Designing a minibinder for a Cytophagales protein

The target is a secretion system C-terminal sorting domain-containing protein from Cytophagales.

Target sequence: MYNKLIILTFALFLSMTAMAQEVNTNVVSAETSFYNSSVDLNKNRIEIYPNPAVEYVVVQINNSTLENAEFELHSLIGNEIKIDAENLGNGRYKIPVKNYATGYYFVVVKDEATRFKKAFRFLKN

Starting binder: SPEEAERAIQENLRDMRDIVHSGAEEDVKMQMLLSFLLDIVAILRRDGTPEDQERVQREVIAVLREGQ

Predicted structure:
Amino acid sequence: MYNKLIILTFALFLSMTAMAQEVNTNVVSAETSFYNSSVDLNKNRIEIYPNPAVEYVVVQINNSTLENAEFELHSLIGNEIKIDAENLGNGRYKIPVKNYATGYYFVVVKDEATRFKKAFRFLKN
Amino acid sequence: SPEEAERAIQENLRDMRDIVHSGAEEDVKMQMLLSFLLDIVAILRRDGTPEDQERVQREVIAVLREGQ
Repeated sequence: MYNKLIILTFALFLSMTAMAQEVNTNVVSAETSFYNSSVDLNKNRIEIYPNPAVEYVVVQINNSTLENAEFELHSLIGNEIKIDAENLGNGRYKIPVKNYATGYYFVVVKDEATRFKKAFRFLKN
Repeated sequence: SPEEAERAIQENLRDMRDIVHSGAEEDVKMQMLLSFLLDIVAILRRDGTPEDQERVQREVIAVLREGQ
């Protein structure tokens, strides 16, 4: 629960005093932002674009092991919005967002058969 | 600019508070909160003073405690 996040907060802020502040100027590191890529295994790598989104967002699932991928959209105020993602092929799914208010949303990608459930943040403009 | 960084931090804290009081499932809520927390850390690494870091740490913990 929140205790785990509180402990993580202490750890993250403690790590900020380390002298390992990196000055790598590779702009690619901005795309390795925590939300869009994992440094873990290459299985089920998920990318969300465009971000910010205007009319739609694409969920791209690379090296997928998912059997029955399902998608939910969550607003910050806790509303779960059931959606039907359009399958574009090659692990890509399109979610229309044109009619949603400006703000942050989360796409929840889940698959009960493989017990997969992850949330990805995007900004709707 | 320092004003833009502070504004962004306060927007992230507000969004975290909204999530804390939301009805989202615990595992989803935890992932949502983490994403904003990491943004705050990134802003502080780029533009934060040590005093900003201490203050914001306390503010983050206070928001998280609202969910306990």

Every structure here is a model, and each effect on binding comes from calculation rather than experiment.

Q: What does the swap Q53M, in the binder's third helix, do?

A: It is predicted to be neutral. Gln53 rests against the target's Met16, and methionine does the same, so a more hydrophobic side chain seems to add little here. The starting binder remains the working design.

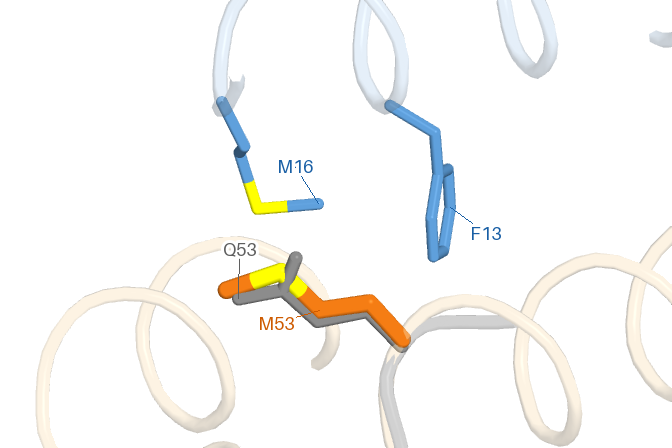
Q53M near target Phe13 and Met16, with the old side chain gray, the new one orange and target residues blue. Here and below, any dashes link polar atoms that lie close in one sampled model; the description keeps to bonds found in a majority of the models.

Q: How does a candidate with L34M, in the second helix, fare?

A: This swap is predicted to be harmless. Leu34 only grazes the target's Leu8 and Phe34, while the more flexible methionine settles against Leu8. The closer contact brings no clear gain, so leucine stays.

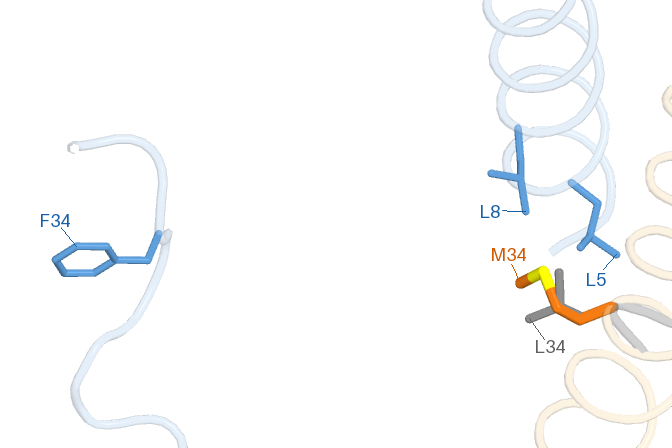
L34M with target Leu5, Leu8 and Phe34.

Q: What happens with F36Y, also in the second helix?

A: The modelled interface deteriorates. Phe36 nestles among the target's Leu76, Tyr104, Phe106 and Arg121, but tyrosine keeps only Phe106 and Arg121. Binder Ser35 also loses target Phe106, although binder Leu37 gains target Leu8. The added hydroxyl probably fits poorly in this largely hydrophobic site, and the swap is dropped.

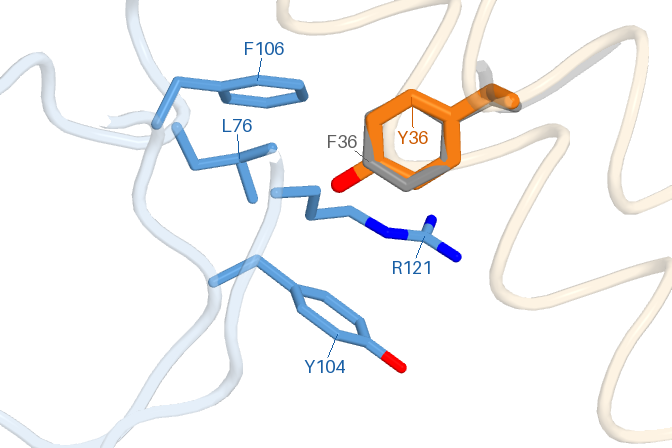
F36Y with target Leu76, Tyr104, Phe106 and Arg121.

Q: What is the effect of Q57S in the third helix?

A: It is predicted to weaken binding. Gln57 lies against both Phe10 and Phe13 of the target, whereas serine reaches only Phe13. Glutamine is polar at its tip, but its length apparently lets it cover both rings, so it is retained.

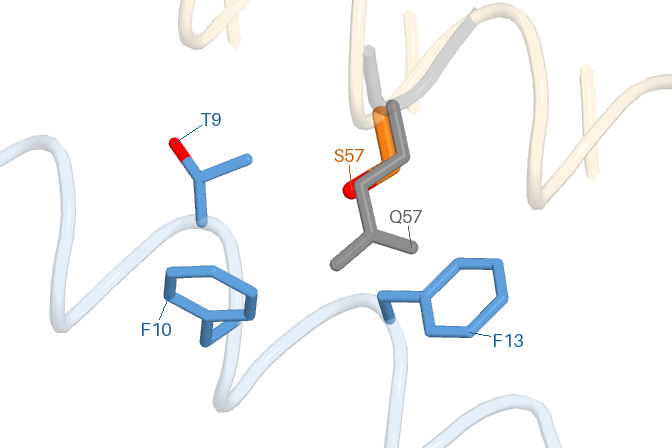
Q57S with target Thr9, Phe10 and Phe13.

Q: How does A24S, in the loop between the first two helices, turn out?

A: The calculation favors it. Ala24 has no steady contact with the target, while serine brushes the target's His74 and Gly78, and binder Asp18 comes to rest on target Ile77. The hydroxyl may help seat the loop, though such light contacts only partly explain the gain. This candidate becomes the working design.

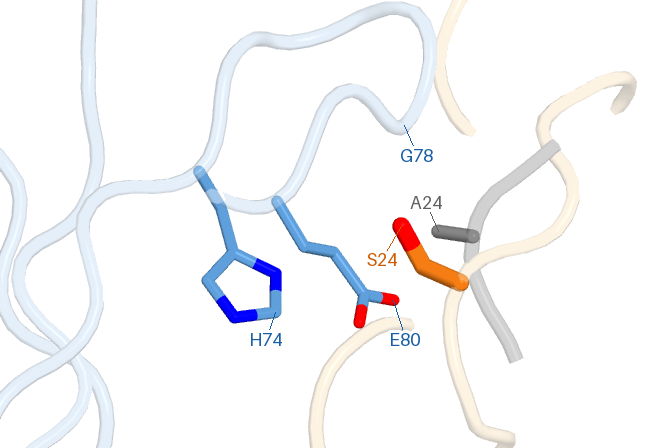
A24S with target His74, Gly78 and Glu80.

Q: What follows from V41K in the second helix?

A: This swap is predicted to be strongly deleterious. Valine and lysine both contact the target's Leu12 and Met16, and the candidate even gains a hydrogen bond from binder Lys29 to target Tyr2. The likely cost is placing a charge among hydrophobic side chains, where it is poorly solvated. Val41 stays.

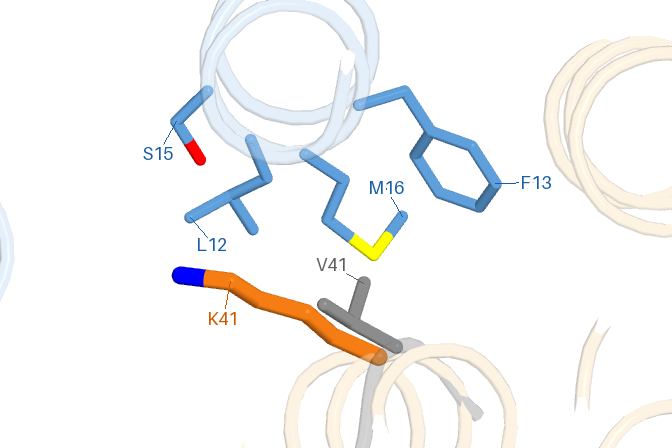
V41K with target Leu12, Phe13, Ser15 and Met16.

Q: Does D18A, in the first helix, change the prediction?

A: Hardly; it is predicted to be neutral. Asp18 leans on the target's Ile77, while alanine gives that up and only skims target Leu76. The aspartate's contact therefore seems to contribute little, and the working design is unchanged.

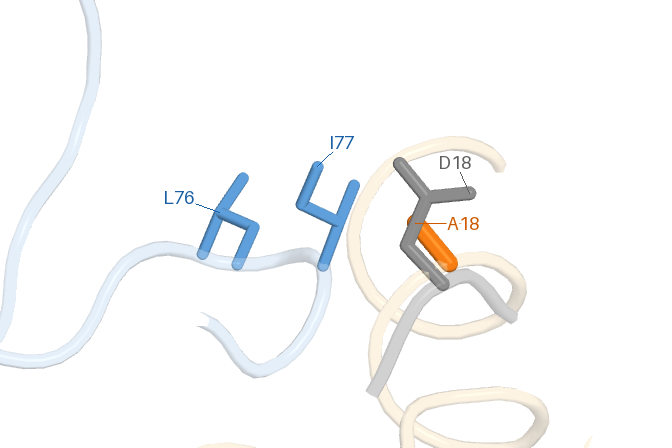
D18A with target Leu76 and Ile77.

Q: What about D15Y, in the same helix?

A: It is predicted to strengthen binding. Asp15 contacts the target's Leu76, and tyrosine keeps that contact while extending to target Tyr104. An aromatic ring plausibly suits these neighbors better than a carboxylate does, and covers more of their surface. Tyr15 joins Ser24 in the working design.

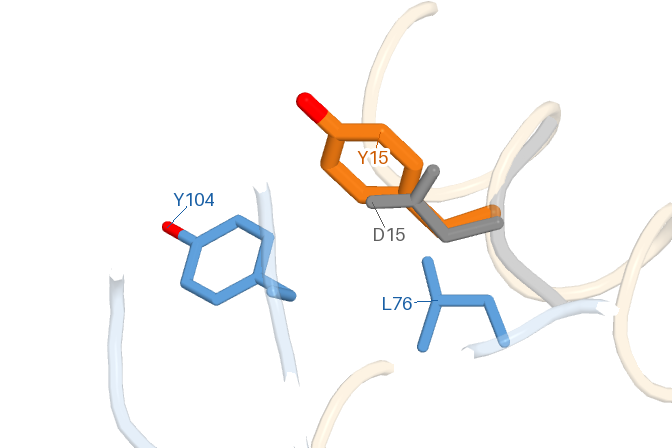
D15Y with target Leu76 and Tyr104.

Q: How does the candidate with S22G, in the loop after the first helix, perform?

A: The modelled interface improves. Ser22 sits against the target's Ile77, whereas glycine only lightly meets Leu76 and Ile77. Elsewhere, binder Val41 gains target Phe13, but binder Val20 loses its backbone hydrogen bond to target Tyr2, and binder Asp27 and Lys29 lose their packing against target Lys117 and Met1, respectively.

These contacts do not explain the gain. Glycine's small size and backbone freedom may let the loop settle more comfortably. The swap is carried forward.

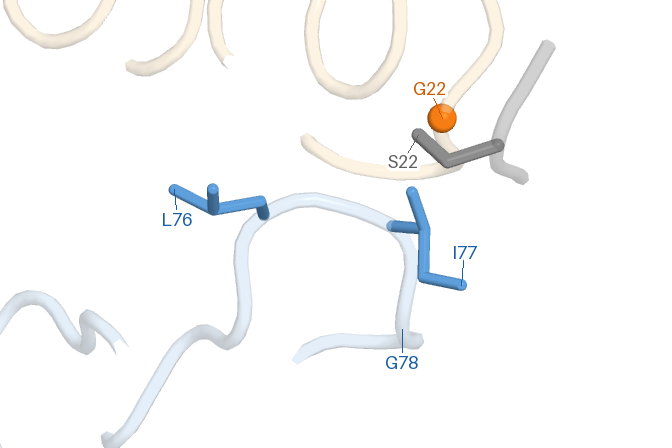
S22G with target Leu76, Ile77 and Gly78.

Q: What does I40R do in the second helix?

A: It is predicted to be very harmful. Ile40 makes only glancing contact with the target's Phe13, and with arginine the calculation cannot place the binder reliably, so the new contacts are unknown. A long, charged side chain might disturb the binder's own packing or the nearby interface. Isoleucine is kept.

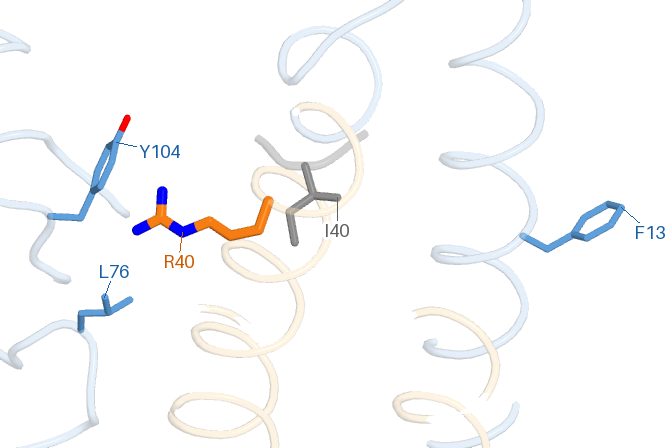
I40R with target Phe13, Leu76 and Tyr104.

Q: Returning to the loop, what is the result of G22Y?

A: The calculation strongly disfavors it. Glycine just skims the target's Leu76 and Ile77, while tyrosine presses against Ile77, and binder Asp27 again rests on target Lys117. More contact evidently does not help here. The predicted order of glycine, then serine, then tyrosine suggests that the loop needs little bulk or a flexible backbone. Gly22 stays.

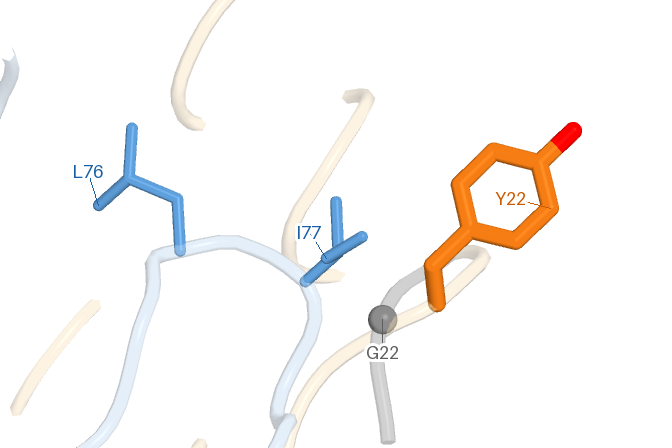
G22Y with target Leu76 and Ile77.

Q: What comes of Q31M in the second helix?

A: It is predicted to weaken binding sharply. Gln31 hydrogen-bonds to the backbone of the target's Lys117 and Ala119 and lies against Lys118 and Ala119. The methionine candidate yields no trustworthy bound arrangement. Methionine is similar in size but lacks the amide, so those hydrogen bonds probably anchor the binder to this strand. The swap is discarded.

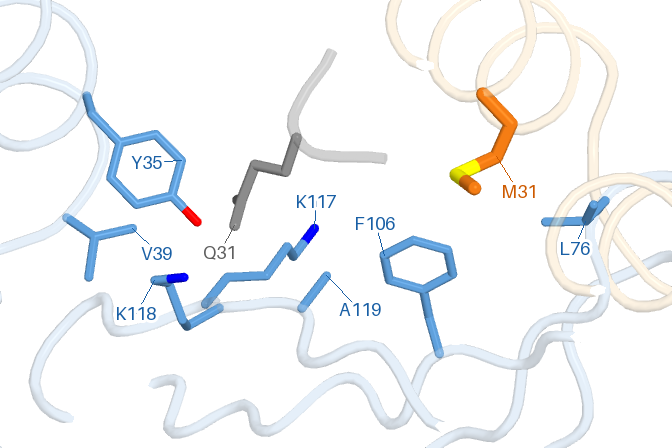
Q31M, laid onto the earlier design's pose, with target Phe106, Lys117, Lys118 and Ala119 among the residues drawn.

Q: How does R65M, near the end of the third helix, compare?

A: It is predicted to be harmless. Arg65 grazes the target's Ile6, and methionine makes fuller contact with it. Binder Asp27 packs against target Lys117 and binder Glu25 is no longer close to the like-charged target Glu80, but binder Val41 loses target Phe13. These shifts may cancel out, and the working design keeps arginine.

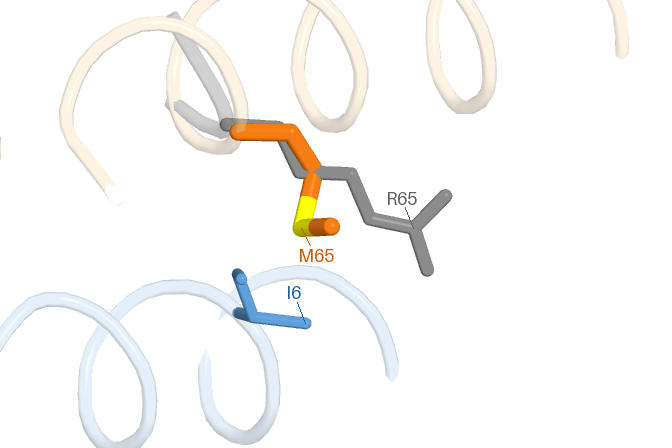
R65M with target Ile6.

Q: What if S24A restores the original loop residue?

A: The reversal is predicted to be deleterious. In the working design, Ser24 now hydrogen-bonds to the target's His74, whereas alanine has no hydroxyl and merely brushes target Gly78. Binder Val41 loses target Phe13, and new contacts from binder Lys29, Ile61 and Leu64 to the target's N-terminal region do not compensate. Both directions of this swap point to a useful hydroxyl, so Ser24 remains.

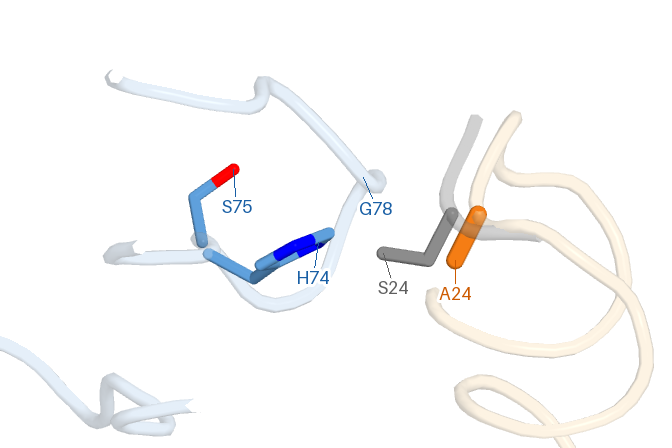
S24A with target His74, Ser75 and Gly78.

Q: What is the outcome of M32I in the second helix?

A: The modelled interface deteriorates badly. Met32 contacts the target's Leu76 and Phe106. Isoleucine keeps Phe106 and picks up Ala119, Phe120 and Arg121, but loses Leu76. Among other shifts, binder Gln31 and Ser35 lose their packing against target Ala119 and Phe106, respectively.

The shorter, branched side chain probably cannot fill the space as methionine does, and so changes how the helix sits. Met32 is retained.

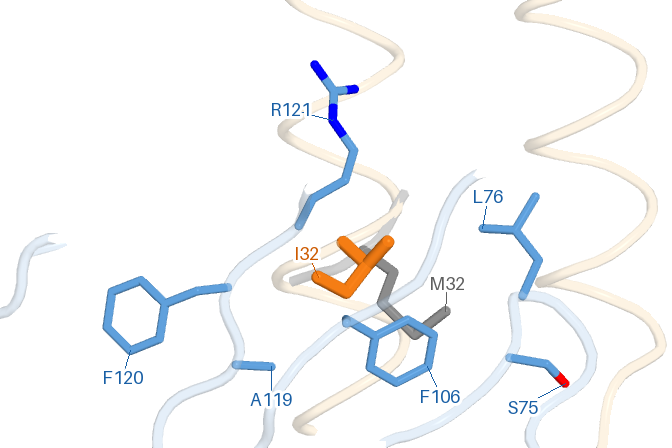
M32I with target Leu76, Phe106, Ala119, Phe120 and Arg121.

Q: How does a candidate with I61V, in the third helix, fare?

A: The swap is predicted to be neutral. Isoleucine and valine both rest on the target's Phe10, so the extra carbon appears dispensable. The working design keeps Ile61.

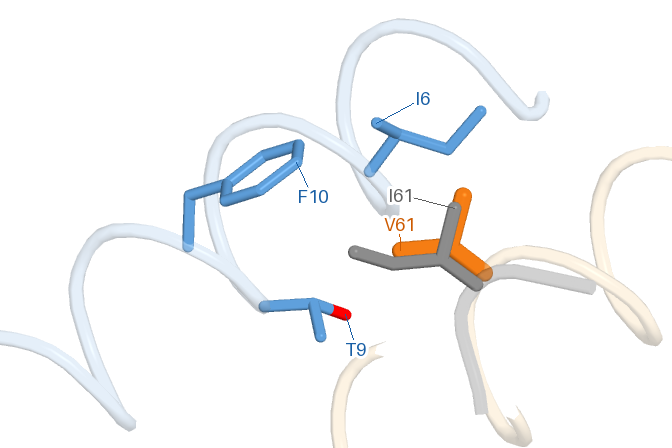
I61V with target Ile6, Thr9 and Phe10.

The best design overall carries D15Y, S22G and A24S. It is predicted to bind far better than the starting binder, and its interface is modelled with confidence.

Final binder: SPEEAERAIQENLRYMRDIVHGGSEEDVKMQMLLSFLLDIVAILRRDGTPEDQERVQREVIAVLREGQ

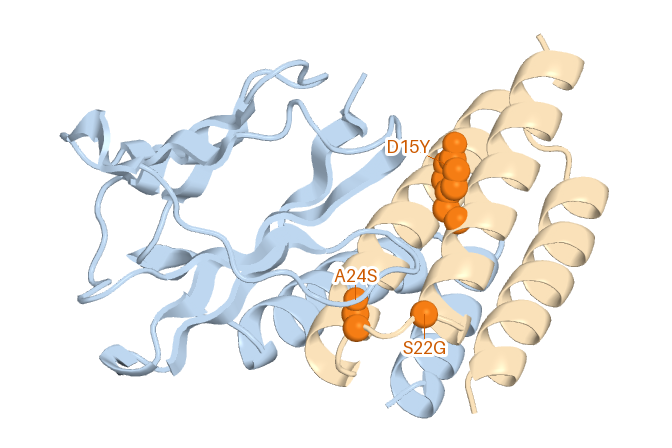
The final complex, with the target pale blue, the binder pale orange and the side chains that differ from the start as orange spheres.

What does this target want from a binder? Around its Leu76, Tyr104 and Phe106, the predictions favor hydrophobic side chains of the right shape: binder Tyr15, an unbranched Met32 and Phe36 without a hydroxyl. They also favor the amide of binder Gln31, which pairs with the backbone of target Lys117 and Ala119. In the model, salt bridges join binder Glu25 and Asp27 to target Lys117, and binder Asp39 to target Arg121, though no swap tests them.

Along the target's N-terminal helix, the calculation prefers the nonpolar binder Val41 against target Leu12, Phe13 and Met16, with Ile40 nearby and the long Gln57 spanning target Phe10 and Phe13. In the binder's loop, it favors glycine at position 22 and a serine at position 24 that can hydrogen-bond to target His74. Binder positions 18, 34, 53, 61 and 65 tolerate the swaps tried, without predicted gain.

The predictions argue against positive charge at binder positions 40 and 41, bulk at 22, branching at 32, shortening at 57, a hydroxyl at 36, and removing the hydrogen-bonding groups at 24 and 31.